The target is an inositol monophosphatase from Paenibacillaceae.

Target sequence: MALYQNGQGICGAIYNPSTDELFWAKKGSGAYLNNKRLLMNSTSAALSHSLISTYIRYDQEEKKLGLERFVHHIANESRGIRMMGCGSLELAYVACGRFNAYFSSLQKPWDFAAGKLLIEEADGKITCLNGDPIDTYLSGSSILAASKELHQEILNISKTILYT

Starting minibinder: DFDDLIVSFSSFLGEDEMTEEQKEIKDAAKEVIQRHYENGNHDLDDLFEALVEVMIEHARKYNKEDADIAERRLREMLKRLRQ

Computed backbone of the complex, before any changes:
């Protein structure tokens, strides 16, 4: 669940009943897993040491070939790719350091809104795959979320492969 | 501004469609937001707390044990949000 005002995240929470884990954040007050404050650091800046989570749909023909090359490149350059099938929980795992990055070609606001606030309040970076700010008023967006340094490394790759 | 507020719910199942439960929660949340503004309360922490309570009450309809466990975590969170 997340509450946004004027496109700005105010509060957000993601609860995983299977593990009894509550991920939550408030604008200006930080991000938390239960009682532990989350701070993403730059120690995982190298893609070669990174575990990457993704959710990719190949439903749109015009993007299919570029996305396949991008995913293939990330799989080859990283420690590996994981797919949980739950974009909100995958973003929470990036915020707490279980994954180093998350990317998706298309996510709905109800799937990314709480996770976006978690990443931002944990001092991470979250944008569209092209580096543009995410617009929470649109019906969907691409996502790239990581620590600030890893985000820049992956963004350079996405710009080269998807947006040249 | 009521139109500037976004309340988002996520699903662990990764489903593209809204269940009847999700529709009921969304409708209940809209009623809480509308009532909150009609009462002249513009405190966003109060609104978020009211929305969390709606989610707990609806979750009890479908899994009381899981909802009771979640409630403890969510109430601890709500207490800290006020600090």
């Amino acid at each position: 669940m997340a509450l946004y005002q004027n496109g700005q995240g105010i509060c957000g929470a993601i609860y995983n009943p299977s593990t009894d884990e509550l991920f939550w954040a408030k604008k200006g007050s930080g991000a938390y897993l239960n009682n532990k404050r989350l701070l993403m650091n730059s120690t995982s800046a190298a893609l070669s040491h990174s575990l990457i989570s993704t959710y990719i749909r190949y439903d749109q023909e015009e993007k299919k070939l570029g996305l396949e090359r991008f995913v293939h490149h990330i799989a080859n350059e990283s420690r590996g790719i994981r797919m949980m099938g739950c974009g909100s929980l995958e973003l929470a795992y990036v915020a707490c350091g279980r994954f180093n990055a998350y990317f998706s070609s298309l996510q709905k606001p109800w799937d990314f809104a709480a996770g976006k606030l978690l990443i931002e309040e944990a001092d991470g970076k979250i944008t569209c795959l092209n580096g543009d700010p995410i617009d929470t008023y649109l019906s969907g967006s691409s996502i790239l979320a990581a620590s600030k340094e890893l985000h820049q490394e992956i963004l350079n790759i996405s710009k080269t492969i998807l947006y040249t | 501004d009521f139109d500037d507020l976004i309340v988002s719910f996520s699903s662990f199942l990764g489903e593209d469609e809204m269940t009847e439960e999700q529709k009921e929660i969304k409708d209940a949340a809209k009623e809480v937001i509308q009532r909150h503004y009609e009462n002249g309360n513009h405190d966003l922490d109060d609104l978020f707390e009211a929305l969390v309570e709606v989610m707990i009450e609806h979750a009890r309809k479908y899994n009381k044990e899981d909802a009771d466990i979640a409630e403890r975590r969510l109430r601890e969170m709500l207490k800290r949000l006020r600090q």

All structures and binding effects here are computed predictions, and none has been measured.

## Ser10 to Asp

The binder's loop residue Ser10, which only grazes the target's Ser88, Trp110 and Asp111, becomes Asp. The predicted hold is neither tighter nor looser, so the starting design remains the current lead. Asp10 just brushes target Asp111, probably too lightly for the like charges to matter.

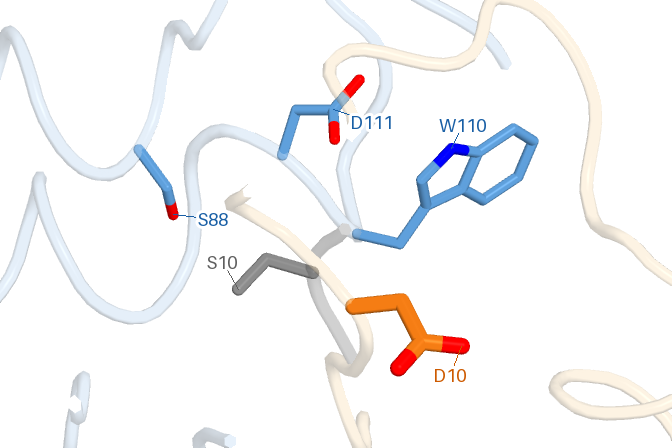
Ser10 to Asp near Ser88, Trp110 and Asp111, with the old side chain gray, the new one orange and target residues blue. Only one of the repeated predictions is pictured each time, with dashes for its possible hydrogen bonds; some don't hold up in repeat predictions, and the text doesn't count them.

## Ser8 to Phe

Ser8, on the binder's strand, pairs backbones with target Ala2 and touches Trp110. The variant bearing Phe here is predicted to stick better and becomes the current lead. The backbone hydrogen bond survives, and the ring lies against the target's Tyr4, Pro109, Trp110 and Ala113. It likely covers a hydrophobic patch that serine is too small to fill.

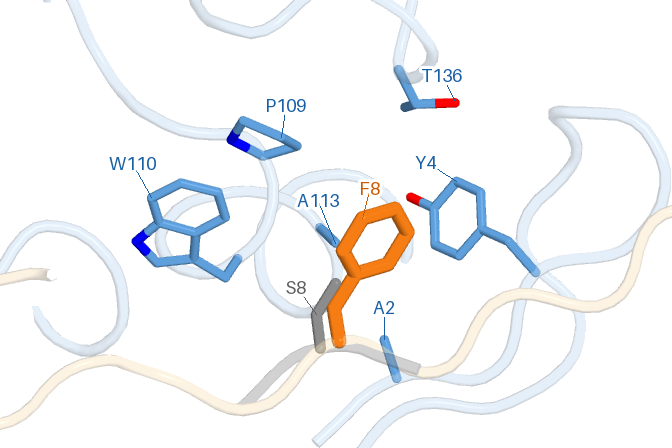
Ser8 to Phe among target Ala2, Tyr4, Pro109, Trp110 and Ala113.

## Asp4 to Gly

Binder Asp4, just before the strand, hydrogen-bonds to the target's Asn6 and Tyr137. With Gly there, modelled binding is worse, and the mutation is dropped. The variant cannot be placed reliably on the target, so any explanation is tentative. Glycine removes a polar side chain and may loosen the entry to the strand.

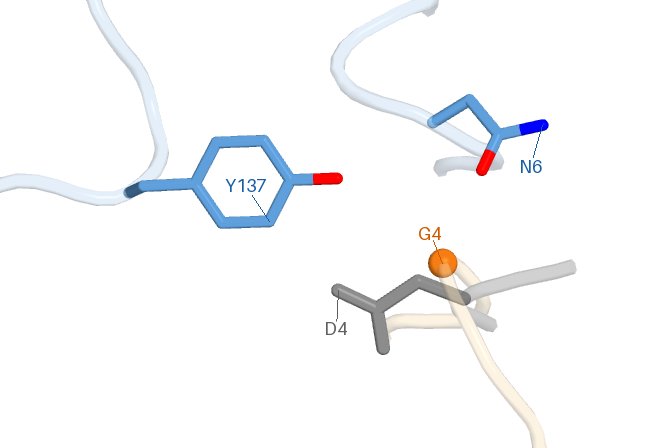
Asp4 to Gly beside target Asn6 and Tyr137.

## Phe48 to Ile

Phe48, in the binder's second helix, covers target Met1, Leu3, Cys11 and Gly12. Swapping it for Ile leaves the predicted grip about the same, and Phe stays. Ile48 retains only Cys11, while binder Met18 picks up target Trp110. Gains elsewhere may offset the loss, but the contacts don't clearly explain the tolerance.

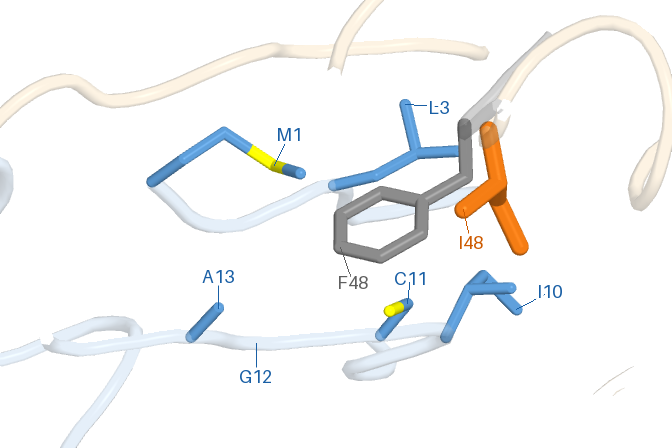
Phe48 to Ile by target Met1, Leu3, Cys11 and Gly12.

## Leu74 to Tyr

Leu74, in the binder's third helix, rests on target Leu22. The Tyr variant is predicted to stick far better than the current lead and replaces it. Tyr74 keeps Leu22 and also reaches the target's Tyr15. The larger ring plausibly fills space over these strand residues that leucine leaves open.

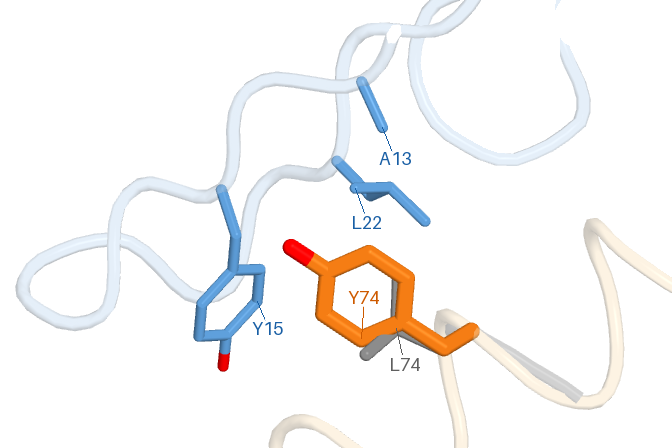
Leu74 to Tyr near target Ala13, Tyr15 and Leu22.

## Ser11 to Asn

Binder loop residue Ser11 hydrogen-bonds to target Asp111 through both backbone and side chain. With Asn, the binder is expected to bind about as well as before, so Ser stays. Only the backbone bond remains, suggesting that the serine hydroxyl adds little.

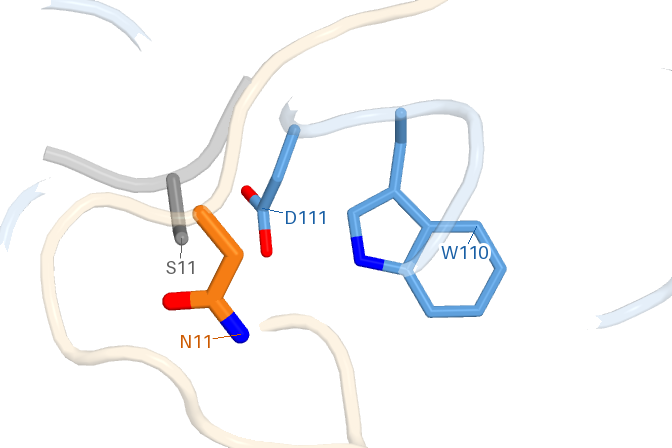
Ser11 to Asn beside target Trp110 and Asp111.

## Glu76 to Asp

Glu76, in the binder's third helix, skims target Asn35. Shortening it to Asp has no clear effect on the computed hold and is not kept. Asp76 has no lasting contact with the target, and there was probably little to lose.

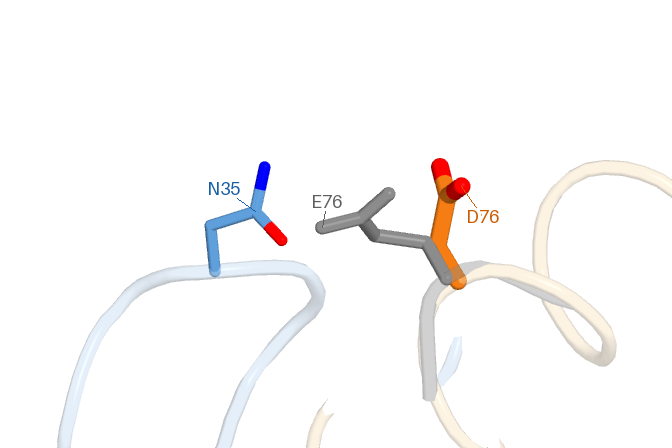
Glu76 to Asp near target Asn35.

## Asp16 to Glu

In the current lead, binder loop residue Asp16 only brushes target Tyr55, Arg57, Lys108 and Trp110. The Glu variant is predicted to stick equally well and is set aside. Glu16 forms a salt bridge with Arg57, but Asp also makes that bridge in the starting design. Either acid seems adequate here.

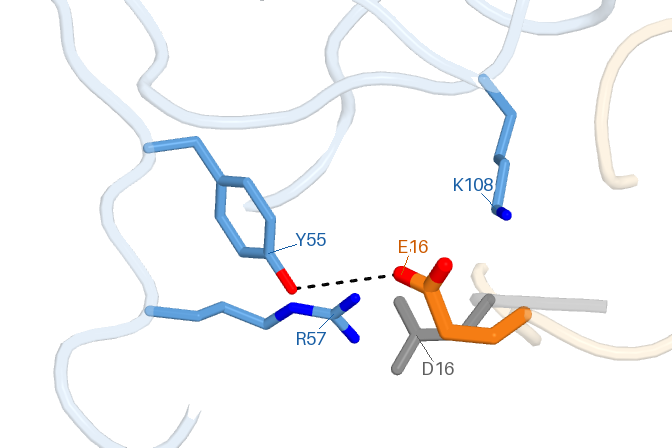
Asp16 to Glu near target Tyr55, Arg57 and Lys108.

## Leu44 to Ala

Leu44, in the binder's second helix, leans on target Ile10. Cut back to Ala, the binder ends up with worse predicted binding, so Leu stays. Ala44 hardly reaches the target's Leu3 and Ile10, and binder Val52 loses target Met1. A methyl group is probably too small to cover this hydrophobic spot.

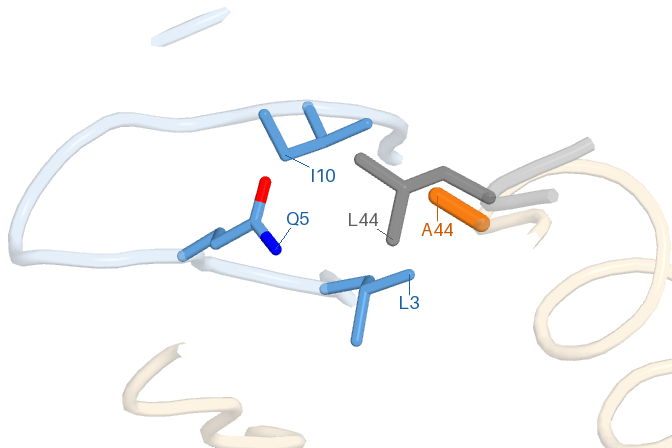
Leu44 to Ala by target Leu3, Gln5 and Ile10.

## Ile69 to Phe

Ile69, in the binder's third helix, makes glancing contact with target Tyr15 and Asp20. Changing it to Phe neither tightens nor loosens the modelled hold, and the current lead stands. The ring is just as marginal, so the added bulk apparently finds nothing to fill.

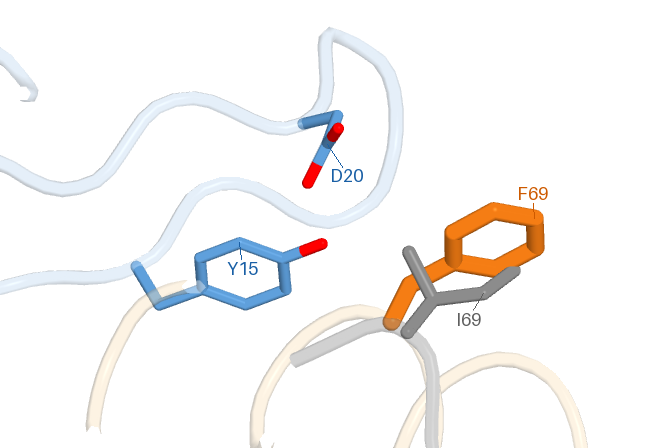
Ile69 to Phe near target Tyr15 and Asp20.

## Met77 to Val

Met77, further along the same binder helix, lies against target Leu22 and Trp24. The Val variant is predicted to stick far worse and is discarded. It yields no trustworthy bound arrangement to inspect. Valine is shorter and less suited to helices, so it may fail to reach those residues, disturb the helix, or both.

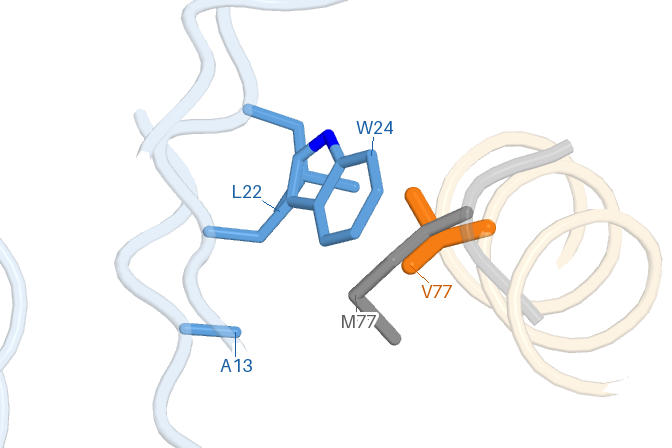
Met77 to Val by target Ala13, Leu22 and Trp24.

## Leu44 to Ile

Binder Leu44, which sits on target Ile10, now becomes Ile. Predicted binding ends up about where it was, and Leu is retained. Ile44 preserves the Ile10 contact. Alongside the Ala variant, this suggests that hydrophobic bulk matters more here than exact branching.

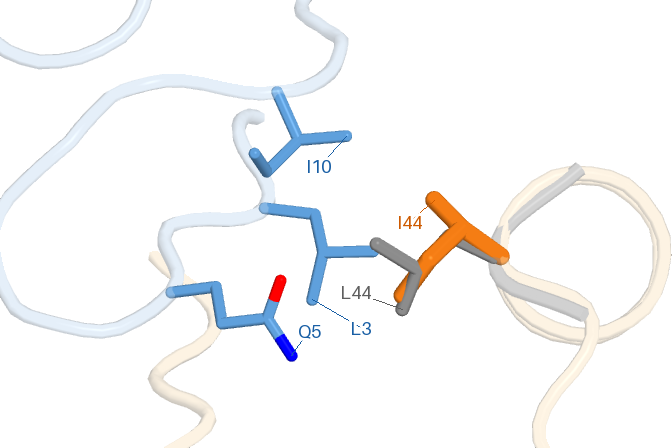
Leu44 to Ile by target Leu3, Gln5 and Ile10.

## Ile6 to Glu

Ile6, on the binder's strand, pairs backbones with target Tyr4 and touches Tyr137. Replacing it with Glu tightens the predicted hold, giving a new current lead. Glu6 keeps the pairing but loses Tyr137 and forms no salt bridge. Binder Phe8 gains packing against target Ala2, and binder Phe12 against target Ile14. The benefit may be indirect, since Glu6's own contacts don't account for it.

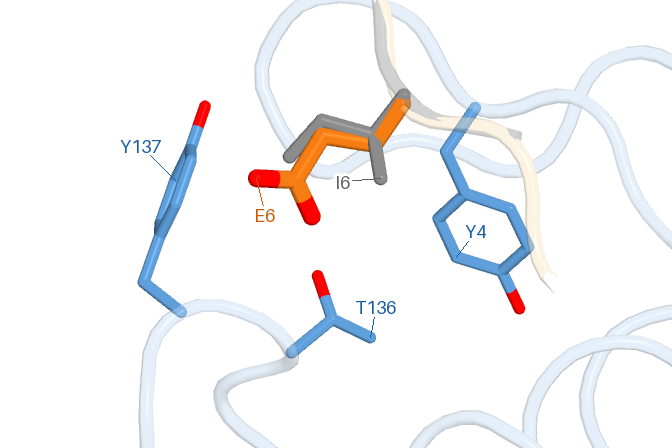
Ile6 to Glu near target Tyr4, Thr136 and Tyr137.

## Phe9 to Ile

Phe9, just past the binder's strand, rests against target Met1. The variant with Ile is predicted to stick better and takes over as the current lead. Ile9 only grazes the target's Met1 and Trp110, while binder Tyr74 gains Met1 and gives up Tyr15. The smaller side chain may let its neighbors settle differently around Met1, though the contacts alone don't establish why it helps.

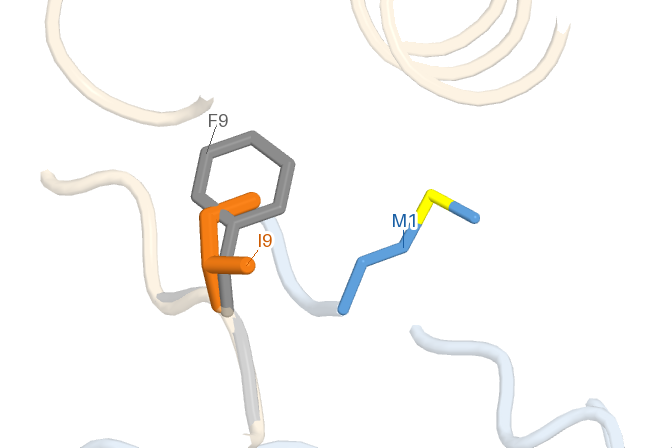
Phe9 to Ile beside target Met1.

## Phe12 to Ser

Binder loop residue Phe12 contacts target Ile14 and Ser88. With Ser, expected binding is about as good as before, and the mutation is not adopted. Ser12 merely skims the target's Gly85 and Cys86. The ring therefore seems to contribute less than its contacts imply.

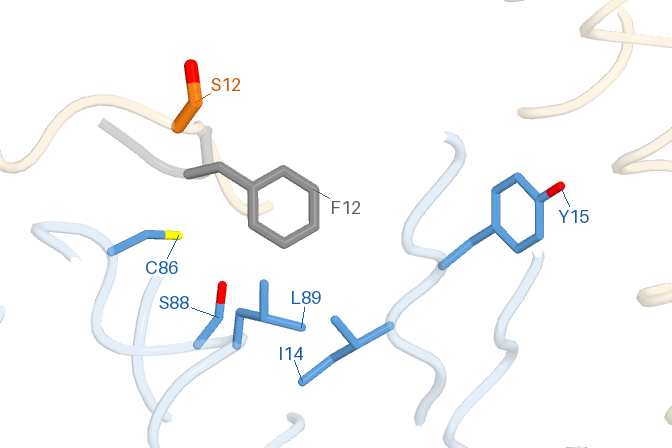
Phe12 to Ser near target Ile14, Tyr15, Cys86, Ser88 and Leu89.

## The final design

The best design combines Ser8 to Phe, Leu74 to Tyr, Ile6 to Glu and Phe9 to Ile. It is predicted to bind far better than the starting design, with a confidently modelled interface.

Final sequence: DFDDLEVFISSFLGEDEMTEEQKEIKDAAKEVIQRHYENGNHDLDDLFEALVEVMIEHARKYNKEDADIAERRYREMLKRLRQ

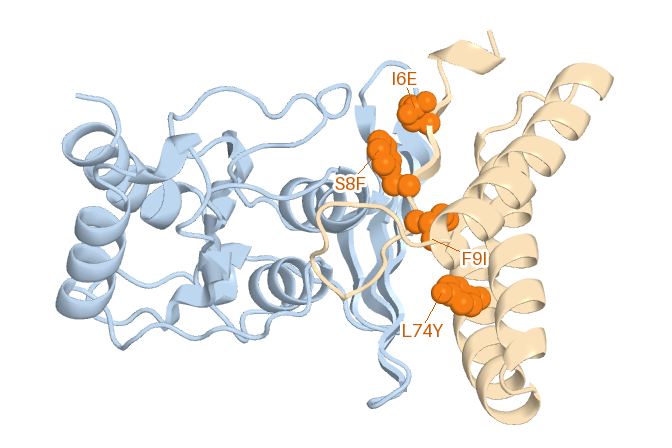
The final complex, with the target pale blue, the binder pale orange and side chains that differ from the start as orange spheres.

## What this target wants

The predictions favor a binder strand that pairs with the target's Ala2 and Tyr4, backed by helices that cover the hydrophobic faces of the target's strands. On the binder, they favor an aromatic ring at position 8 against target Tyr4, Pro109, Trp110 and Ala113, Tyr at 74 over target Leu22, and the long side chain of Met77 against target Leu22 and Trp24. Binder position 44 does best with Leu or Ile on target Ile10. Glu is preferred to Ile at 6, and Ile to Phe at 9, for less certain reasons.

Salt bridges from binder Asp45 to target Lys26 and binder Arg73 to target Asp20 appear in both the starting and final models, but their importance is untested. Binder positions 10, 11, 12, 16, 48, 69 and 76 each tolerate the one substitution tried, with no predicted gain. The mutations to avoid, on these predictions, are Asp4 to Gly, Leu44 to Ala and especially Met77 to Val.